The target was the glycine cleavage system H protein from Euplotidae.

Its sequence: MLKIFYKKATCKVPMMTSRNNRMFAVHTKFTKQHEWIKYDDVSKEGTFGITDYAQKELGDIVFVDFPFKGDKFNQGDVIGAVESVKTSAQVYVPVQSEVIENNTEIETNPALVNEDPHGKGWISKLKITNEEDITKLMDEKQYKEYLATL

The starting design, a 63-residue minibinder: SLIMEIKVAFRVATYKLVKRLANYLLERAGEEEAEKIKRAYYEIRRVLREKFDKLHKEIEAAQ

Modelled complex:
Amino acid sequence: MLKIFYKKATCKVPMMTSRNNRMFAVHTKFTKQHEWIKYDDVSKEGTFGITDYAQKELGDIVFVDFPFKGDKFNQGDVIGAVESVKTSAQVYVPVQSEVIENNTEIETNPALVNEDPHGKGWISKLKITNEEDITKLMDEKQYKEYLATL
Amino acid sequence: SLIMEIKVAFRVATYKLVKRLANYLLERAGEEEAEKIKRAYYEIRRVLREKFDKLHKEIEAAQ
Repeated sequence: MLKIFYKKATCKVPMMTSRNNRMFAVHTKFTKQHEWIKYDDVSKEGTFGITDYAQKELGDIVFVDFPFKGDKFNQGDVIGAVESVKTSAQVYVPVQSEVIENNTEIETNPALVNEDPHGKGWISKLKITNEEDITKLMDEKQYKEYLATL
Repeated sequence: SLIMEIKVAFRVATYKLVKRLANYLLERAGEEEAEKIKRAYYEIRRVLREKFDKLHKEIEAAQ
């Protein structure tokens, strides 16, 4: 029985499918420490960074410190840091995960975290190892309500 | 201010150096030793952040 090889062939789902099609779902979630994660529930991978609110509070970002590739973290562990001209912030991992890849573009150009925090300013890609942690995070509406209390 | 800019540059350079040294050691390490190096790196990063935060506040208060 060779089902393992067959599974590899079926794991690719195109992101460009129509707006009416639910081929897969990308979920955007937020932490109270102002991190975002875009989670793909098919691949069990997520891309995360700091929010627009966080980059505004920090000011001009001059350095990002990344985890080592392959490192494993529990939800809420310190995974990295973002340094600005006026202060620094620790970055907390949103969910139990393993680091797949770090953003080398912001390593050489940290200003991208200011310019496009939810897009090009992503910090790391993660393999989610505990999907229940996603359910503990805020959605966009909850995060906006949380920001209003600050 | 120029003093704050120098402090930021020093902070960033220090983090880059510590990371470079950690990576150098990791390239020569076995699995058990690598885990110790990574833990030490994360602890050093935490301690450095605390000291740079204190330095920042002292410089800010002096201006």

Every structure and effect described here came from a computed prediction of the complex, and none from measurement.

We begin with the starting design as the reference and a variant carrying K16A and N23D, both in the binder's first helix. Lys16 had rested against the target's Phe63, while Asn23 only grazed its Phe68. The variant was predicted to bind more weakly. Ala16 hardly reached Phe63, and Asp23 stayed on the fringe. Nearby, binder Lys19 lost its salt bridge to target Asp65 and its hydrogen bond to the Phe66 backbone, so part of the cost may have been indirect.

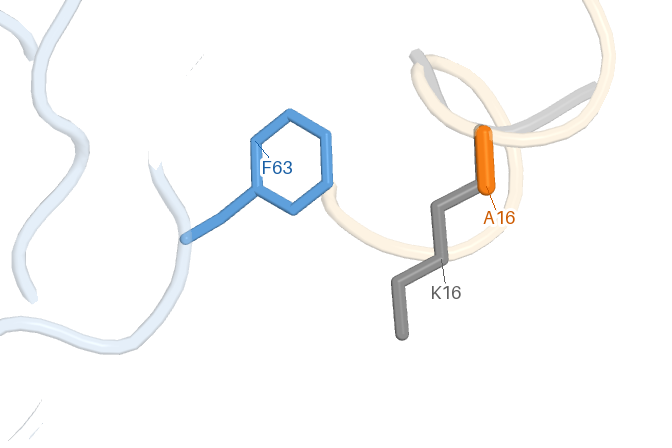
K16A beside target Phe63, with the old side chain in gray, the new one in orange and the target's residues in blue. These views use one predicted model apiece and draw its polar contacts as dashes; the text goes by what most predictions agree on, which may be fewer bonds.

On the second helix, we come to K38R and Y42L. Both original residues had lain against the target's Phe68 and Asp71. Lys38 paired with the aspartate's charge, and Tyr42 hydrogen-bonded to Asp71 and the Phe68 backbone. Predicted binding was weaker. Arg38 preserved the salt bridge, but Leu42 found no stable partner, making the missing tyrosine the likelier cause.

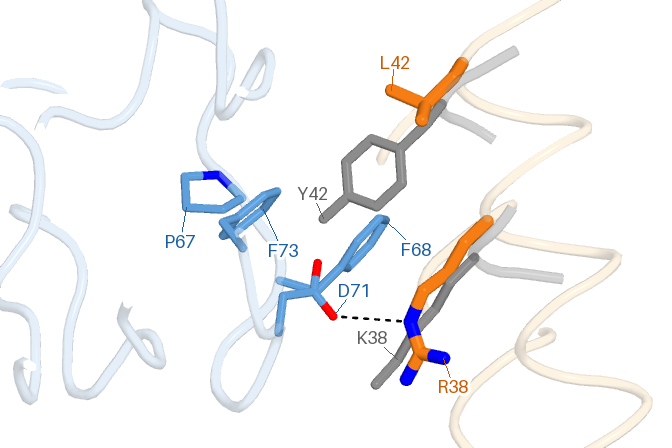
K38R and Y42L with target Pro67, Phe68, Asp71 and Phe73.

Now take Y41E and R45N. The binder's Tyr41 had hydrogen-bonded to target Asp65 and touched Phe68, while its Arg45 formed a salt bridge with Asp65 and reached Gly80. This variant was predicted to bind about as tightly as the reference, which stayed in place. Glu41 brought a negative charge close to Asp65, Asn45 scarcely reached it, and binder Tyr42 lost its hydrogen bonds. However, binder Arg49 gained salt bridges to target Asp65 and Glu83, which may have compensated.

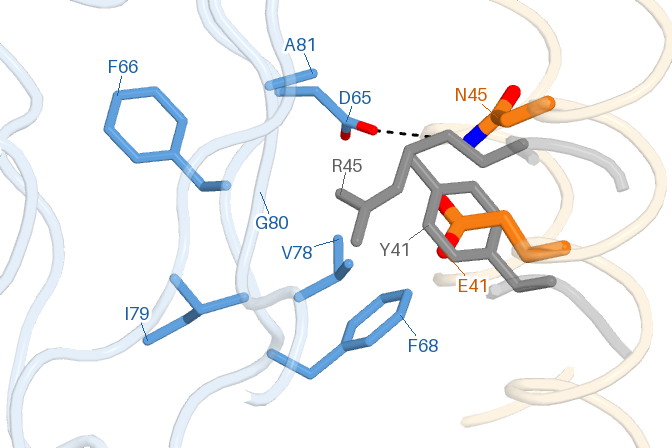
Y41E and R45N near target Asp65, Phe68 and Gly80.

The same two partners of target Asp65 then received the substitutions Y41L and R45V. Much weaker binding was predicted, and the binder could not be placed reliably on the target. That left no contacts to interpret, although chemically neither leucine nor valine can offer a carboxylate a side-chain hydrogen bond or an opposite charge.

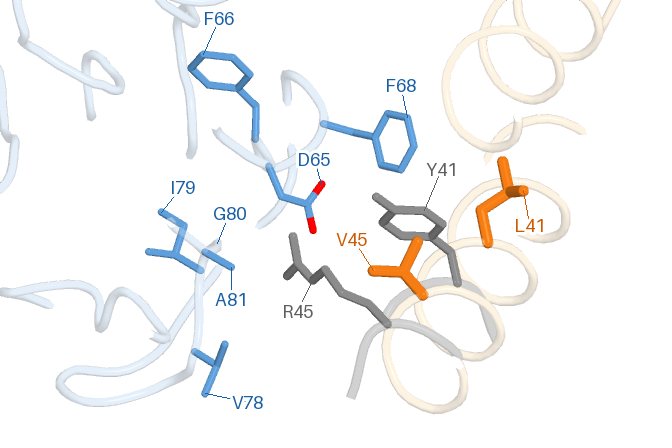
Y41L and R45V, shown with target Asp65, Phe68 and Gly80.

Next came N23S and K38W. Binder Asn23 had only brushed target Phe68, whereas Lys38 lay along that ring and paired with target Asp71. The variant was expected to bind more weakly. Ser23 remained marginal, and Trp38 kept the ring contact without the salt bridge. Lysine probably suited this spot because it combines a hydrocarbon stem with a charged tip.

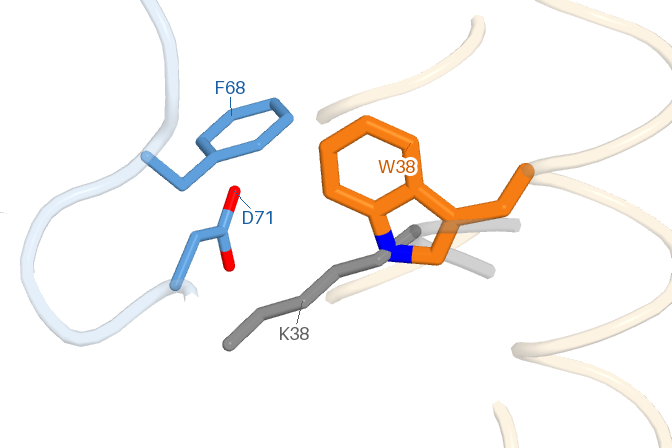
K38W next to target Phe68 and Asp71.

Another variant combined K16A with H56R. In the reference, Lys16 touched target Phe63, and His56, late in the second helix, sat against target Lys86 and hydrogen-bonded to its backbone. Predicted binding was essentially unchanged, and neither substitution was kept. Ala16 made little contact, and Arg56 merely skimmed the target loop from Lys86 to Ser88. Binder Arg49 exchanged a bond to the Ser88 backbone for a salt bridge with target Glu83, perhaps offsetting the losses.

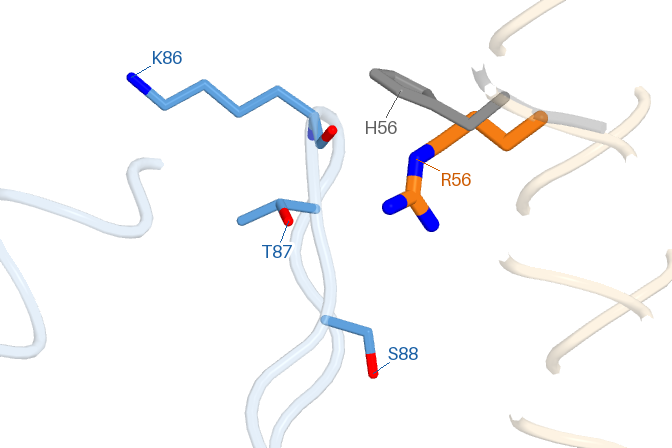
H56R beside target Lys86, Thr87 and Ser88.

What about Y42T with R45W? These replaced the tyrosine bonded to target Phe68 and Asp71, and the arginine paired with target Asp65. The prediction was for weaker binding. Thr42 made no lasting contact, while Trp45 leaned on target Phe63 and Asp65 with no charge to offer. Binder Arg11 and Arg49 also lost hydrogen bonds to the target backbone, so the new aromatic contact apparently did not repay the polar losses.

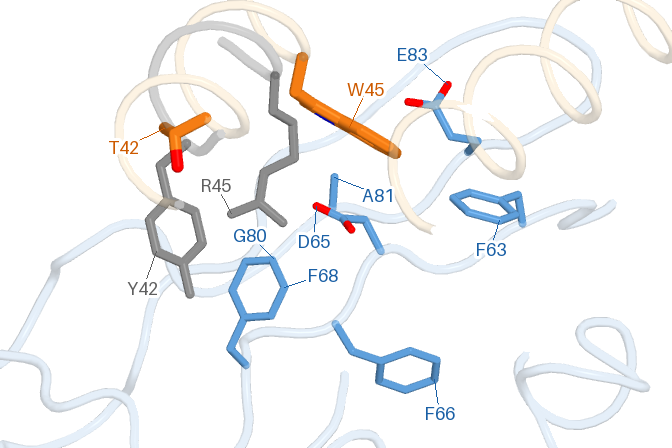
Y42T and R45W with target Phe63, Asp65, Phe68 and Glu83.

Back on the first helix, we have Y15M and K19R. Tyr15 had contacted the target's Phe63 and hydrogen-bonded to its Glu83. Lys19 had engaged target Asp65, the Phe66 backbone and the Phe68 ring. This variant was predicted to bind much more tightly, and it became the reference. Met15 retained the Phe63 contact, and Arg19 did all that lysine had done while adding a hydrogen bond to the backbone of target Pro67. Binder Arg11 also moved a hydrogen bond from target Ser84 to Ser88. Arginine's broad head can serve several acceptors at once, and flexible methionine fits well against aromatic rings, so either substitution, or both, could have supplied the gain.

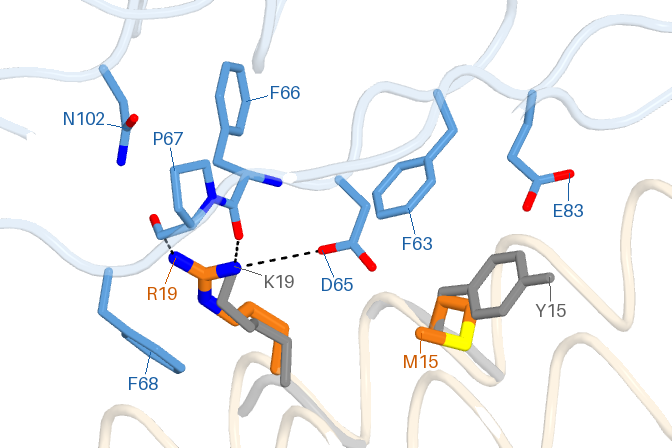
Y15M and K19R among target Phe63, Asp65, Phe66, Pro67, Phe68 and Glu83.

On that background came V12M and R49I. Binder Val12 had touched target Phe63, and Arg49 had hydrogen-bonded to target Ser88. Binding was predicted to weaken. Met12 contacted target Val62 instead, Ile49 sat only loosely near Ser88, and binder Arg19 lost its bond to target Pro67. These losses seem to have outweighed new contacts made by binder Tyr42 and Arg45.

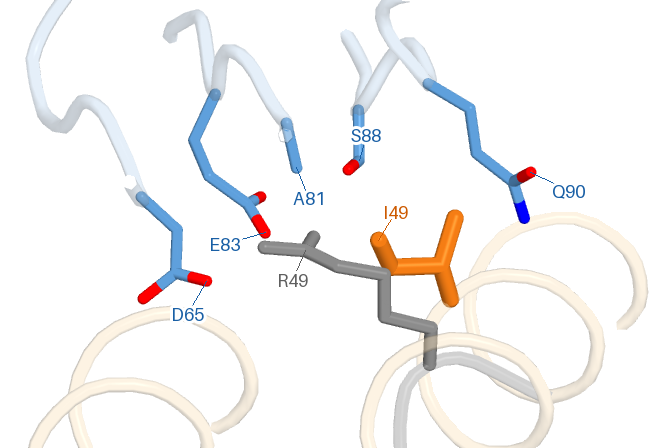
R49I near target Ala81, Ser88 and Gln90.

Consider Y42R together with H56R. The binder's Tyr42 still held target Phe68 and Asp71, but its His56 now barely reached target Lys86. The pair was predicted to bind more weakly than the reference. Arg42 formed a salt bridge with Asp71, and Arg56 bonded to the Lys86 backbone, but position 42 no longer touched Phe68. An opposite charge was apparently an incomplete replacement for tyrosine.

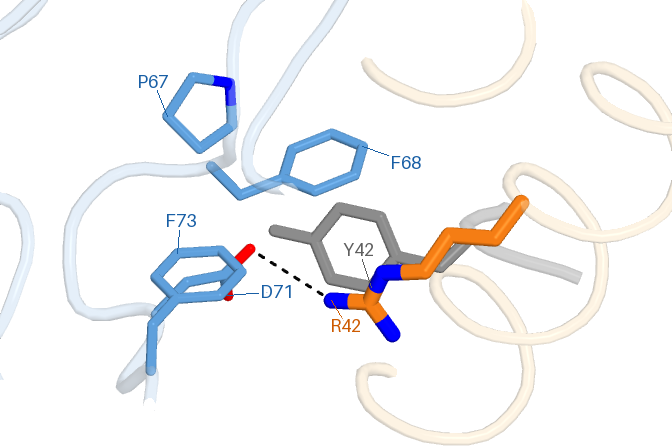
Y42R with target Pro67, Phe68, Asp71 and Phe73.

The substitutions V8L and K16E altered two first-helix residues, Val8 against target Val85 and Lys16 against target Phe63. Here the computed binding was far weaker. Yet both contacts survived, and Leu8 even added target Val62, so the contacts did not explain the result. One possibility is that reversing a positive charge was unfavorable near an acidic target surface.

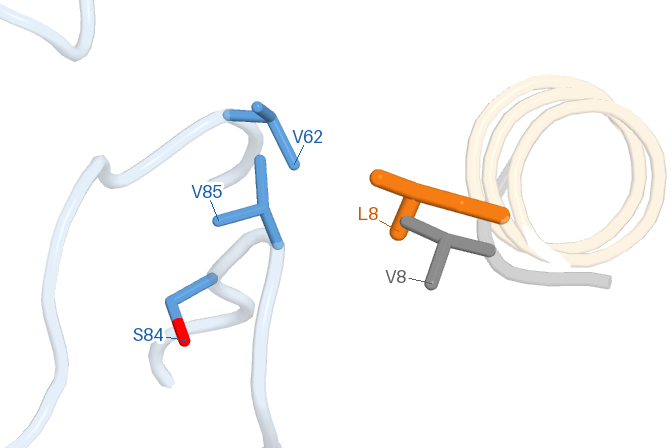
V8L beside target Val62, Ser84 and Val85.

With N23F and Y42S, the binder gained a ring where Asn23 had skirted target Phe68, and gave one up where Tyr42 had engaged Phe68 and Asp71. It was predicted to bind much more weakly, and no dependable arrangement of the complex emerged. This fitted the earlier replacements of Tyr42, although Phe23 may also have contributed.

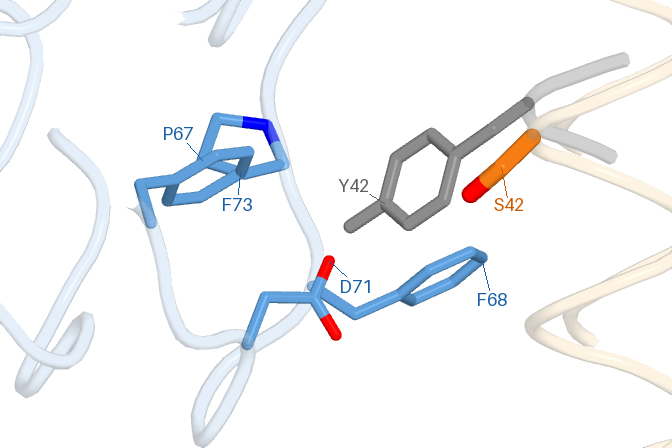
Y42S, shown with target Pro67, Phe68, Asp71 and Phe73.

Then came Y42F and R49V, removing the hydroxyl from the tyrosine bonded to target Phe68 and Asp71, and replacing the arginine bonded to target Ser88. Predicted binding weakened sharply. Phe42 nestled among the target's Pro67, Phe68, Asp71 and Phe73, and Val49 lay against its Ser88, Ala89 and Gln90. Neither side chain could form hydrogen bonds, which suggests that broader packing alone did not satisfy these partly polar patches.

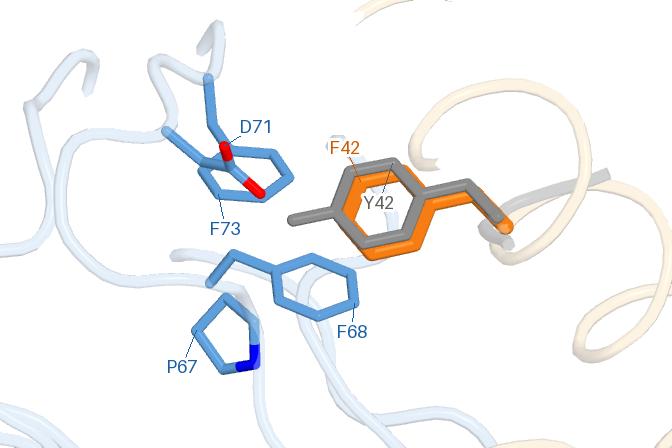
Y42F among target Pro67, Phe68, Asp71 and Phe73.

Y42F was also paired with R45N, changing that same tyrosine along with the binder arginine that formed a salt bridge to target Asp65. This variant, too, was expected to bind far more weakly. Phe42 touched only target Phe68, Asn45 hydrogen-bonded to Asp65, and binder Arg11 and Arg49 both lost their bonds to target Ser88. The shared substitution casts suspicion on the missing hydroxyl, but Y42F was never tested alone, and the Y41E and R45N variant had lost Tyr42's hydrogen bonds without a net cost.

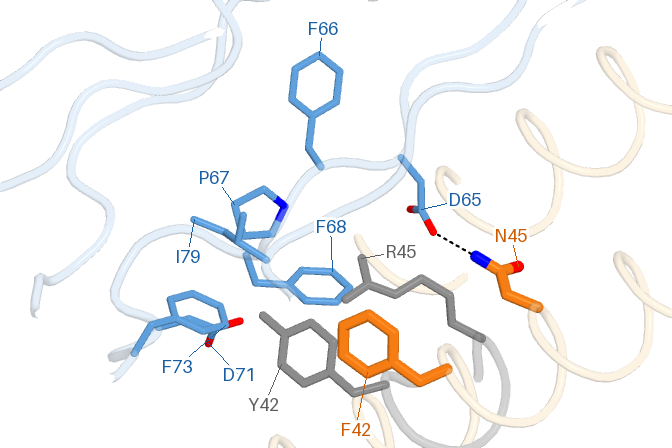
Y42F and R45N with target Asp65, Phe68 and Asp71.

Now for K16Y and R19Q. Binder Lys16 had rested on target Phe63, while Arg19 tied together target Asp65, Phe66, Pro67 and Phe68. The result was much weaker predicted binding. Tyr16 maintained the Phe63 contact, but Gln19 made only glancing contacts along the target. Shorter and uncharged, glutamine probably could not sustain the arginine's network.

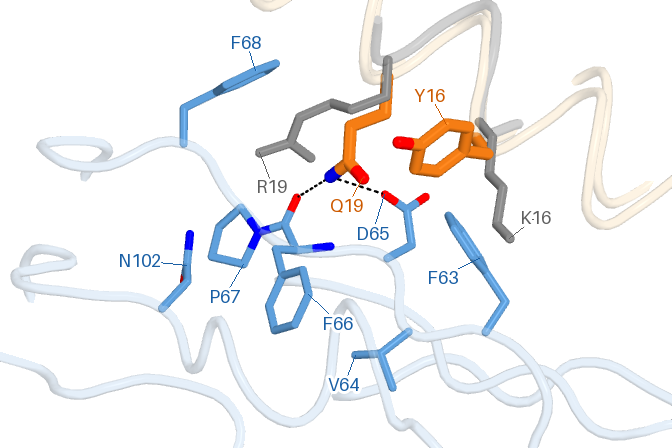
K16Y and R19Q near target Phe63, Asp65, Phe66, Pro67 and Phe68.

Y41V and R49T shortened two second-helix side chains. Tyr41 had contacted target Asp65 and Phe68, and Arg49 target Ser88. The variant was predicted to bind more weakly. Val41 kept Phe68 but lost the hydrogen bond to Asp65, and Thr49 settled against target Ala81 and Ser88 through Gln90. Binder Arg11 and Arg19 lost hydrogen bonds as well, which may have outweighed a new salt bridge from binder Lys7 to target Glu83.

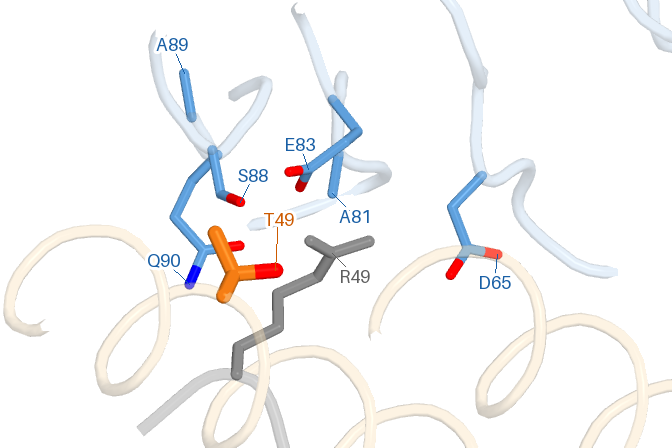
R49T beside target Ala81, Ser88, Ala89 and Gln90.

Let us turn to R11M and H56R. Binder Arg11 had formed a salt bridge with target Glu83 and a hydrogen bond with Ser88, while His56 only grazed target Lys86. Much tighter binding was predicted, and this variant became the reference. The binder shifted, leaving Met11 without a steady contact. Arg56 now paired with Glu83, hydrogen-bonded to the backbone of target Ser84 and Thr87, and lay along Val85 through Ser88. Binder Arg45 also reached Glu83, while Val8 left target Val85 and Val12 moved from target Phe63 to Val62. H56R had appeared in two variants that retained Arg11, with no gain in either. Removing Arg11 may therefore have freed the site for Arg56, although those variants carried other substitutions too.

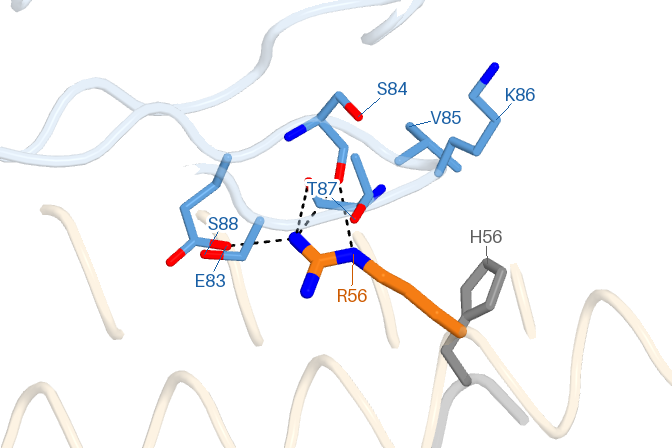
H56R with target Glu83 through Ser88, the old binder laid onto the new pose.

That was the best design overall, carrying R11M, Y15M, K19R and H56R. Its interface was modelled with confidence, and it was predicted to bind far more tightly than the start.

Its sequence: SLIMEIKVAFMVATMKLVRRLANYLLERAGEEEAEKIKRAYYEIRRVLREKFDKLRKEIEAAQ

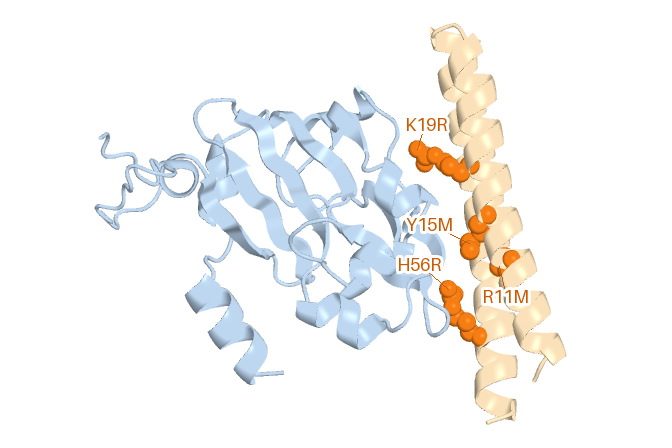
The whole final complex, with the target in pale blue, the binder in pale orange and side chains that differ from the start as orange spheres.

So what did this target want from a binder? The predictions favored long, positively charged side chains facing its acidic residues: Arg19 at target Asp65, Lys38 at Asp71, Arg45 between Asp65 and Glu83, and Arg56 at Glu83. Arginine seemed especially suited to binder positions 19 and 56, where it also bonded to loop backbone, with Arg56 reaching Glu83 only when position 11 was methionine.

Around those charges, the predictions favored hydrophobic cover. Binder Val12 and Phe52 met target Val62, binder Met15 and Lys16 met target Phe63, and binder Ala22, Leu26, Tyr41 and Tyr42 gathered around target Phe68. Tyrosine was the safest choice at 42, since every variant replacing it was predicted to bind more weakly.

The predictions argued against glutamine at binder position 19, an acid at 16, an uncharged residue at 38, aliphatic residues at both 41 and 45, and short, branched replacements for Arg49. Because the substitutions came in pairs, these remain inferences, but trading polar contacts for extra packing repeatedly went with weaker predicted binding.